The target is a DUF3297 family protein from Aquabacterium sp., with this sequence: MSDTPQQAPALPDHLSIDPRSPHFNASVFERDVGIRFNDKERVDVEEYCISEGWIKVAAGKKVDRKGKALLIKLKGKVEVFYK

The starting design is a 94-residue minibinder: QESRRERRRRIREAIEAMIAWVELLLRVLERRGDDEDAIRALRRVLRFLREGDLRRAYEVFLEFLRRVRNPPSSLKRQFRAMIRVFEEALREMQ

Predicted structure:
Amino acid sequence: MSDTPQQAPALPDHLSIDPRSPHFNASVFERDVGIRFNDKERVDVEEYCISEGWIKVAAGKKVDRKGKALLIKLKGKVEVFYK
Amino acid sequence: QESRRERRRRIREAIEAMIAWVELLLRVLERRGDDEDAIRALRRVLRFLREGDLRRAYEVFLEFLRRVRNPPSSLKRQFRAMIRVFEEALREMQ
């Protein structure tokens, strides 16, 4: 049983910050969300999957041949939490 | 021909996603009640998005970013993502 009233949805296993993604969930972002990768909090995560153990981050300002942001997938332990 | 129809669909879907995001953000800021200038700018973004005027929506969104106070870090990430979404959609319109 949580110590606080349930005000936010459970954090999903797979989430993207891109509103065009099928893994986007706007209601999750009503509160600040923290993401730890290999026990260190990161603020540059664009997509994560806890069960598969990866995050995706932008490769600086690089884009692919279609002009979309180039993402790098990093494999490791993923933990998510509301701040 | 076929690519034009697909491009317009992608633009429309992007605008619909942006509208949903802006509506959520408005709820968050209005609950806080302490950033009237940012709220007013964001309402203008929403209006331009609903009208399909993506260029003006983007210009006002950049004004909103200058005015919003103390955004949490997860919201800052979403701002950067939204800038990218705006720029990609505007590029597709050209």

The site on the target includes a loop carrying Ile17, Pro19, Arg20 and Phe24, a short helix with Ala26, Phe29 and Glu30, and the adjoining Asp32 and Val33. It extends to Glu46 and a loop running through Lys66 to Ala69. The binder meets this surface with its first and fourth helices and the loop before the fourth. All structures and binding outcomes here come from computational prediction and are not measurements.

## Mutant 1: R77E, V85F

R77E and V85F, both in the fourth helix, are predicted to impair binding. In the starting design, Arg77 hydrogen-bonds to the backbone of target Val33, and Val85 rests against target Pro19 and Arg20. Glutamate cannot donate that hydrogen bond and phenylalanine needs more room, but the mutant has no reliable placement to show which matters.

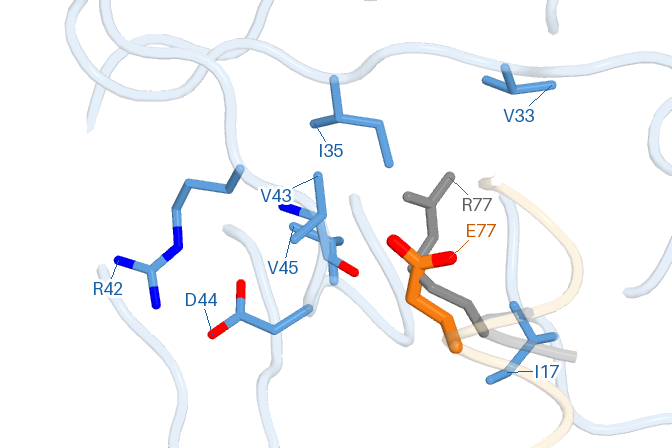
R77E near target Val33, Arg42 and Asp44, with the old side chain gray, the new one orange and target residues blue. In every panel, a dashed line is a polar contact in that particular model; the description keeps to bonds found in a majority of the models.

## Mutant 2: R31A, R84Q, V85L

With R31A, R84Q and V85L, the modelled interaction gets weaker. The replacements remove the salt bridges from first-helix Arg31 to target Glu30 and from fourth-helix Arg84 to target Glu46, and enlarge the side chain beside target Pro19. The model cannot dock this mutant convincingly, so the cause stays open.

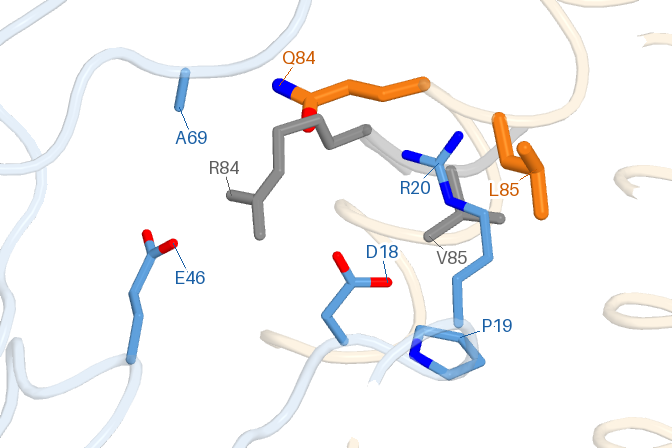
V85L and R84Q with target Pro19, Arg20 and Glu46.

## Mutant 3: R10E

R10E is computed to be favorable. Arg10, in the first helix, has no consistent contact with the target, whereas Glu10 forms salt bridges with target Lys66 and Lys68. The likely reason is charge complementarity, since an acid replaces a base near a lysine-rich loop. This mutant becomes the current lead.

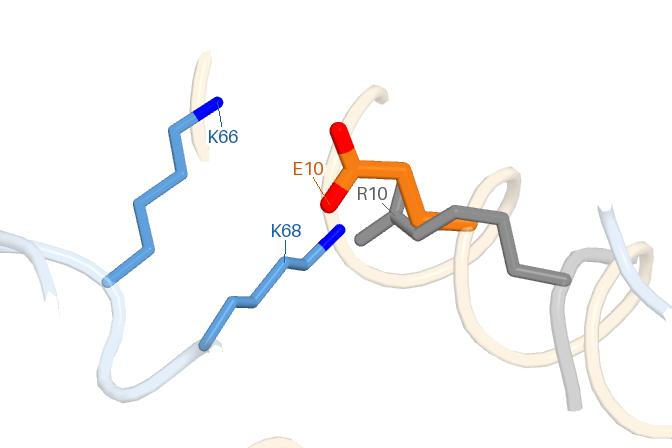
R10E with target Lys66 and Lys68.

## Mutant 4: S74T

S74T gives a poorer predicted binder than the current lead. Ser74, early in the fourth helix, hydrogen-bonds to target Asp32 and the backbone of target Arg31. Threonine keeps hold of Asp32, trades Arg31 for the backbone of target Val33 and packs against target Phe29, while binder Leu24 reaches target Glu30. These contacts do not explain the decline.

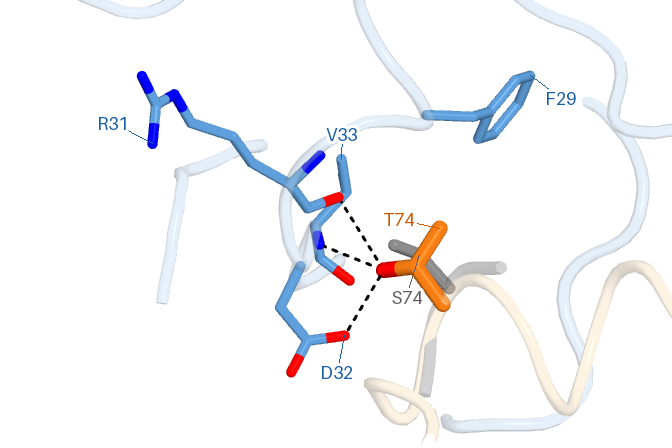
S74T among target Phe29, Arg31, Asp32 and Val33.

## Mutant 5: Q78N, R84N

Combining Q78N and R84N makes the design far less likely to bind, by the model. Gln78, in the fourth helix, lies against target Ile17, Phe24 and Phe29, while Arg84 pairs with target Glu46. Asparagine is shorter than either and a poor helix former, so reach or helix stability may suffer. No dependable complex emerges to check this.

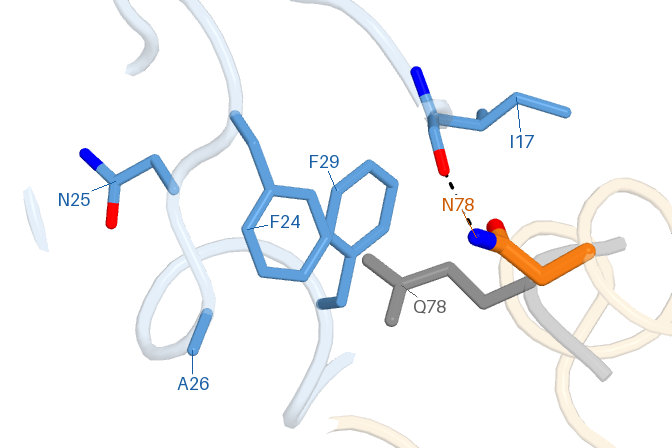
Q78N with target Ile17, Phe24 and Phe29.

## Mutant 6: R84I, E88K

R84I with E88K is predicted to impair binding severely. Glu88, in the fourth helix, forms a salt bridge with target Arg20, touches target Lys68 and hydrogen-bonds to the backbone of target Ala69. Lysine may be repelled by these basic neighbors, and Ile84 offers target Glu46 no polar partner. The mutant's position on the target is unresolved.

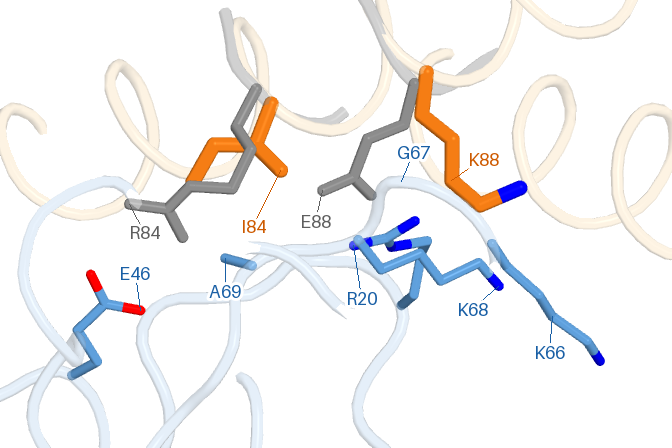
E88K and R84I, laid onto the earlier design's pose, with target Arg20, Glu46 and Lys68.

## Mutant 7: S74F, R77S

The pair S74F and R77S is computed to be unfavorable. Phenylalanine lacks the hydroxyl of Ser74 and may crowd the backbone around target Asp32. Serine is probably too short to replace Arg77's bond to target Val33. Both explanations are tentative, because the model finds no trustworthy binding arrangement.

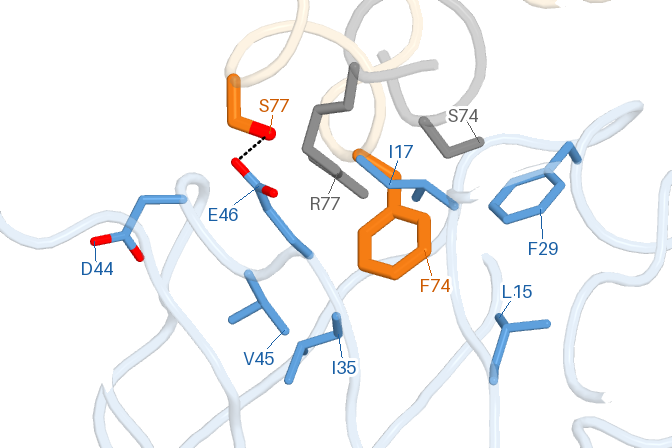
S74F and R77S near target Ile17, Phe29 and Asp44.

## Mutant 8: V28L, P72R, E92H

The modelled interaction weakens with V28L, P72R and E92H. In the first helix, Leu28 loses the contact valine makes with target Glu30. In the loop, Arg72 stays against target Asp32, as proline does, and adds a hydrogen bond to the backbone of target Glu30. Fourth-helix His92, like Glu92, only grazes target Lys66. Binder Arg84 also leaves target Ala69, so lost packing may outweigh the new bond.

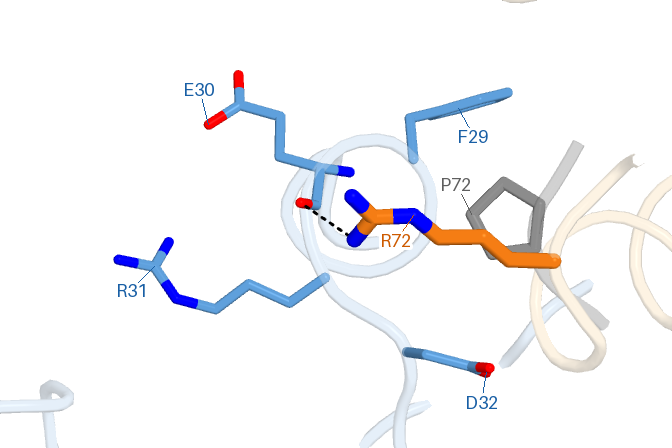
P72R with target Glu30 and Asp32.

## Mutant 9: R91E

R91E alone is predicted to impair binding. Arg91, late in the fourth helix, hydrogen-bonds to the backbone of target Gly67, and Glu91 finds no lasting partner. An acid near the target's lysine loop is evidently not enough: a backbone carbonyl needs a donor, which glutamate cannot supply.

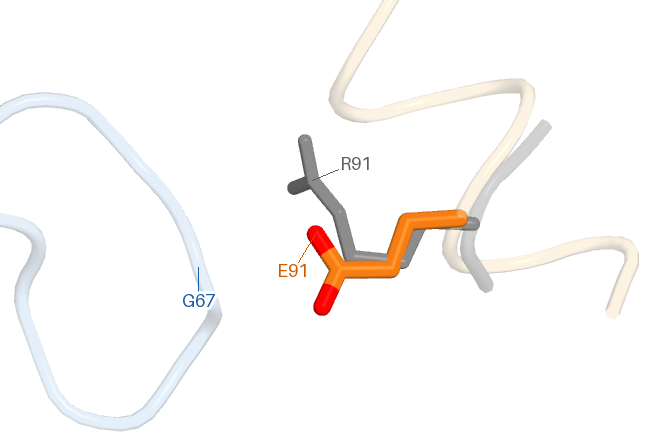
R91E with target Gly67.

## Mutant 10: E10A, W21L, R84K

E10A, W21L and R84K together make a poorer predicted binder. Ala10 gives up the salt bridges to target Lys66 and Lys68. In the first helix, Leu21 keeps tryptophan's contact with target Pro19 but loses target Phe24. Lys84 still pairs with target Glu46 but no longer touches target Ala69. Undoing the helpful Glu10 probably contributes, though no replacement is isolated.

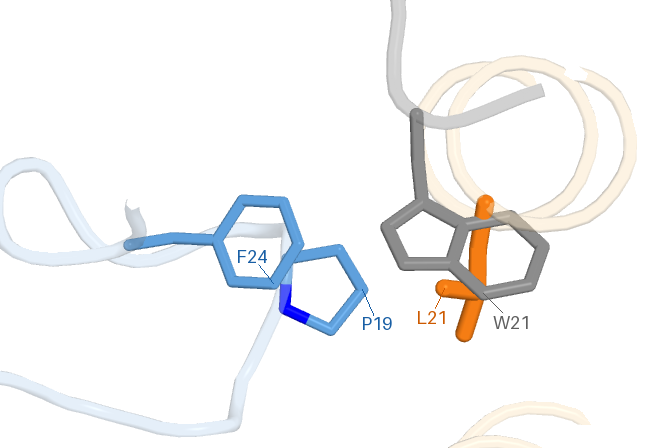
W21L with target Pro19 and Phe24.

## Mutant 11: L24E, R84Y

A design carrying L24E and R84Y is less likely to bind, by the model. It also sits differently on the target. First-helix position 24 moves from target Ala26 to target Pro19 and Phe24, while Tyr84 lies against target Val63 instead of pairing with Glu46. Placing a charge against nonpolar surface may be part of the cost.

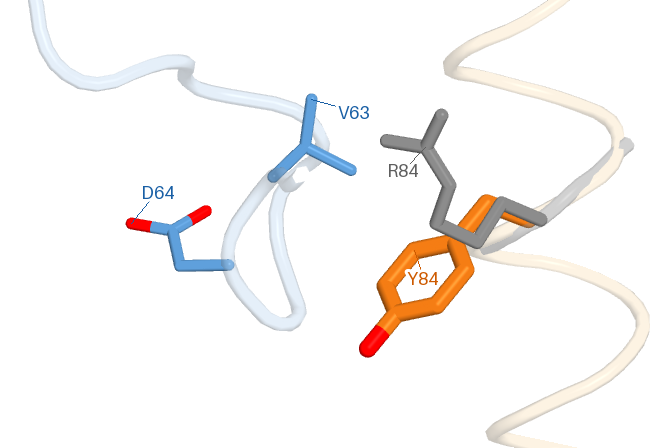
R84Y with target Val63 and Asp64, the old binder laid onto the new pose.

## Mutant 12: S73G, R84K, E88R

S73G, R84K and E88R are computed to be strongly unfavorable, and leave no credible complex. Ser73 bonds to target Asp32 through its backbone, which glycine could also do, although it may loosen the start of the fourth helix. Lys84 keeps the charge facing target Glu46. Arg88, like Lys88 earlier, risks repulsion from target Arg20 and Lys68.

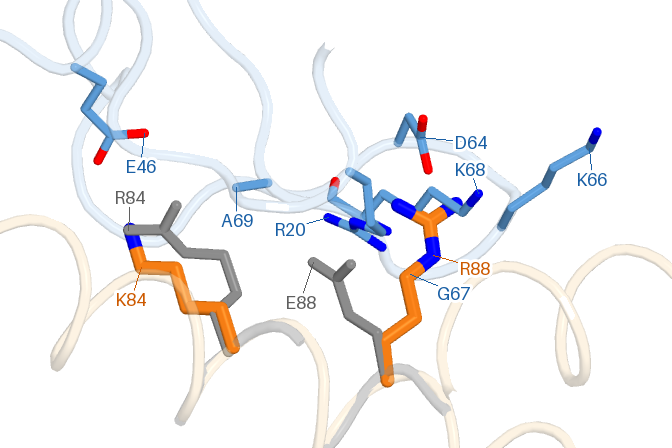
E88R and R84K, laid onto the earlier design's pose, with target Arg20, Glu46 and Lys68.

## Mutant 13: P72M, S74L, R91L

P72M, S74L and R91L weaken the modelled interaction. Methionine replaces a rigid proline that rests on target Asp32. The leucine side chains cannot reproduce the hydrogen bonds from Ser74 to target Arg31 or from Arg91 to target Gly67. Nonpolar groups may suit these backbone sites poorly, but the docking is too uncertain to tell.

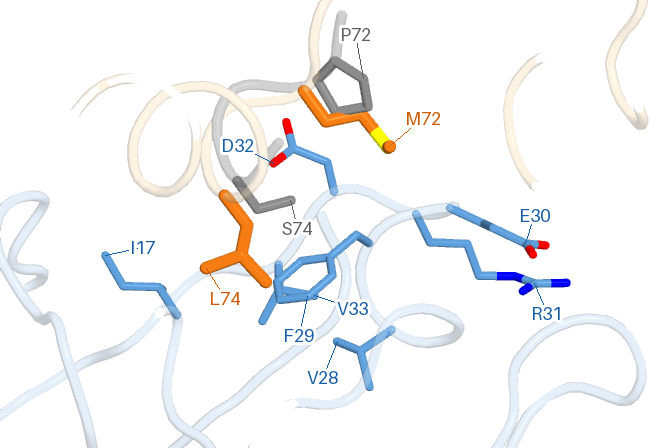
S74L and P72M near target Phe29, Arg31 and Asp32.

## Mutant 14: R31K, R77L, E88D

With R31K, R77L and E88D, the design is a poorer predicted binder. Lys31 only brushes target Glu30, where arginine forms a salt bridge. Leu77 packs against target Ile17 and Asp44 but loses the bond to Val33. Asp88 keeps target Arg20 and Lys68 but misses the backbone of Ala69. Even replacements that preserve charge seem able to cost reach.

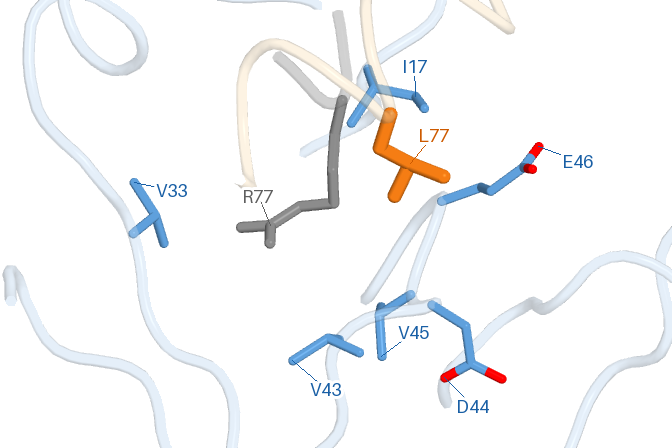
R77L with target Ile17, Val33 and Asp44.

## Mutant 15: S73D, S74T

S73D with S74T is predicted to impair binding. Asp73 keeps the backbone bond to target Asp32 and gains a salt bridge with target Lys83, but its charge sits close to that of Asp32. Thr74 again exchanges target Arg31 for Val33, and touches target Val28. Repulsion may contribute, although S74T alone is already unfavorable in this background.

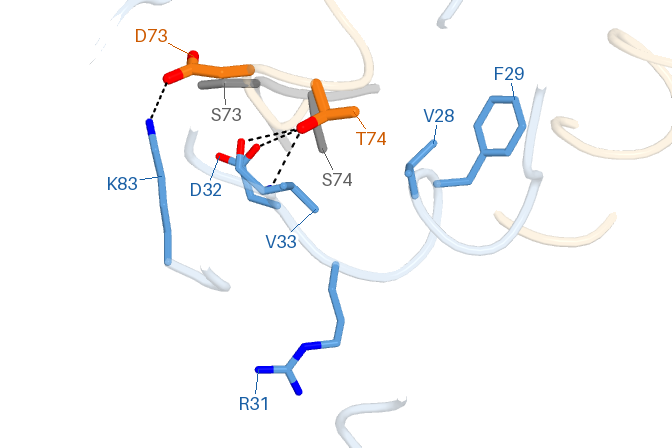
S74T and S73D with target Asp32, Val33 and Lys83.

## Mutant 16: E2L, E88Q

With E2L and E88Q, the modelled interaction gets much stronger, and this mutant becomes the current lead. Leu2, in the binder's N-terminal loop, packs against target Lys66, where Glu2 has no regular contact. Gln88 gives up the links to target Arg20, Lys68 and Ala69 and rests on target Gly67.

Other contacts shift too. Binder Ala20 meets target Pro19, binder Trp21 bonds to the backbone of target Ile17, and binder Arg27 pairs with target Glu30. Meanwhile, packing is lost between binder Trp21, Pro72 and Ala81 and target Phe24, Asp32 and Ile17, respectively. The gain may come from this resettling, and neither replacement can be credited alone.

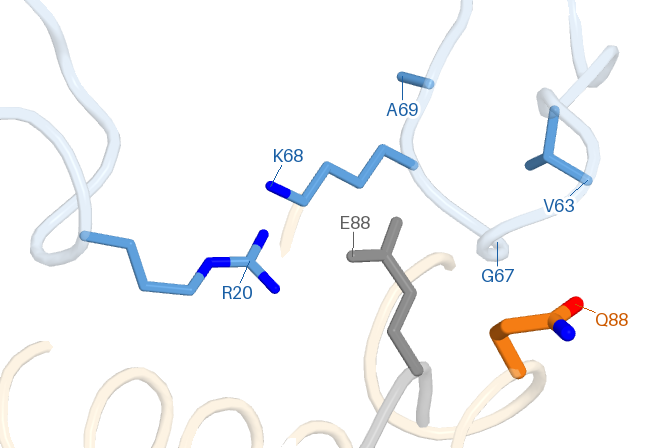
E88Q with target Arg20, Gly67 and Lys68.

## Mutant 17: E10D, L24F, R77P

E10D, L24F and R77P make the design much less likely to bind, by the model. In the current lead, Arg77 bonds to the backbones of target Val33, Arg42 and Val45 and packs against target Ile17 and Val43. Pro77 touches only target Asp44 and may distort its helix, making it the likeliest cause. Asp10 loses a marginal contact with target Lys68, while binder Phe24 extends from target Ala26 to Phe29 and Glu30.

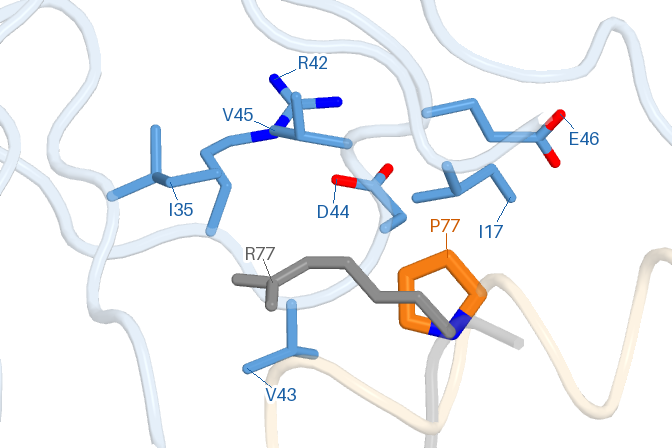
R77P with target Arg42, Val43, Asp44 and Val45.

## Mutant 18: W21L, L24I, A81F

W21L, L24I and A81F are predicted to improve binding, and all pass into the current lead. Leu21 loses the bond to target Ile17 but covers target Pro19 and Phe24. Ile24 spreads from target Ala26 onto target Phe24, Phe29 and Glu30. In the fourth helix, Phe81 packs against target Ile17 and Asp18, where alanine only skims Ile17.

Binder Pro72 returns to target Asp32 and binder Ser73 bonds to target Lys83, while binder Leu2 leaves target Lys66. Better coverage of the nonpolar patch plausibly explains the gain. W21L also appears in unfavorable mutant 10, so its own contribution is unclear.

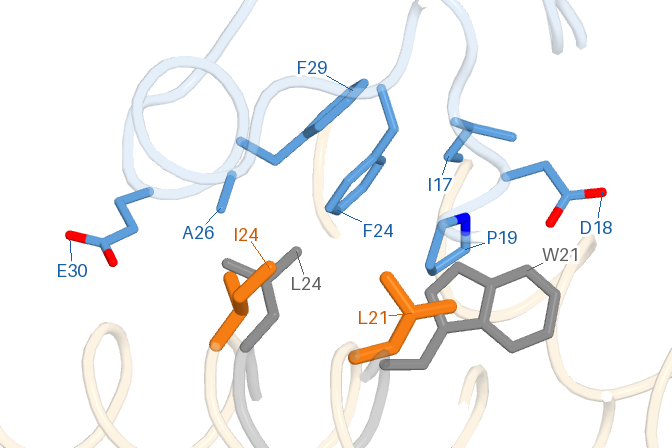
L24I and W21L with target Pro19, Phe24, Ala26 and Phe29.

## Mutant 19: S74T, Q78M, R84Q

S74T, Q78M and R84Q yield a better predicted binder and are carried forward. Thr74 keeps the bonds to target Arg31 and Asp32, adds the backbone of target Val33 and packs against target Phe29. Met78 gives target Ile17 a less polar neighbor than glutamine. Gln84 swaps the salt bridge to target Glu46 for a hydrogen bond and leaves target Ala58, while binder Arg80 gains contact with target Asp44. S74T and R84Q both occur in earlier unfavorable mutants, so either their effects depend on context or Met78 compensates.

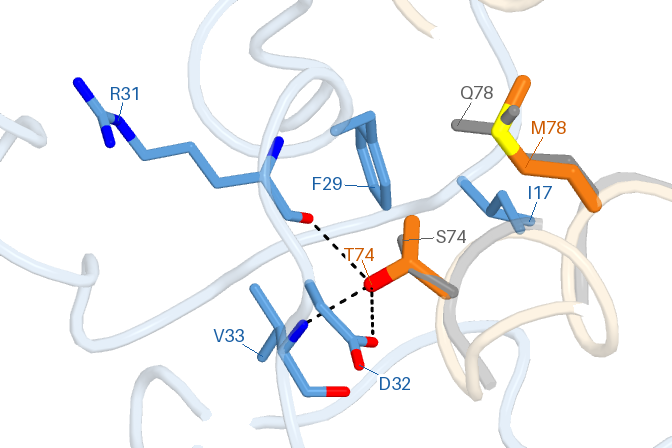
S74T and Q78M with target Ile17, Phe29, Arg31 and Val33.

## What the predictions favor

Mutant 19 is the best design overall, a far better predicted binder than the start, with a confidently modelled interface. It carries E2L, R10E, W21L, L24I, S74T, Q78M, A81F, R84Q and E88Q.

Its sequence is: QLSRRERRREIREAIEAMIALVEILLRVLERRGDDEDAIRALRRVLRFLREGDLRRAYEVFLEFLRRVRNPPSTLKRMFRFMIQVFEQALREMQ

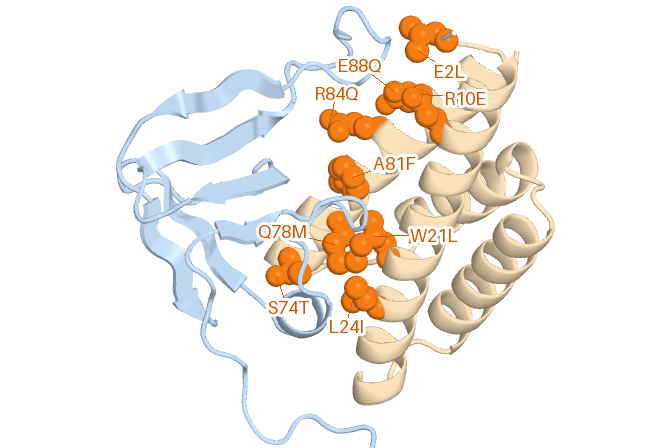
The final complex, with the target pale blue, the binder pale orange and side chains that differ from the start as orange spheres.

The predictions favor nonpolar coverage of target Ile17, Pro19, Phe24, Ala26 and Phe29, supplied by binder Leu21, Ile24, Met78 and Phe81, with alanines at 17 and 20 against Pro19. Binder Arg27 and Arg31 complement target Glu30, with Val28 packed alongside. Around target Asp32, the model favors binder Pro72 followed by small hydroxyl-bearing residues at 73 and 74. Binder Arg77 supplies a long donor to the backbones of target Val33 and Arg42, and every mutant replacing it fares worse, though always with other replacements present.

Neutral glutamines serve at binder position 84, facing target Glu46, and at 88, beside target Gly67 and Lys68. Glu10 helps when introduced, although neither it nor Leu2 keeps a steady contact in the final complex.

The predictions argue against an acid at binder position 91. With less certainty, since these replacements come in combinations, they also disfavor positive charge at 88, bulky side chains at 74, and proline or any other non-donor at 77.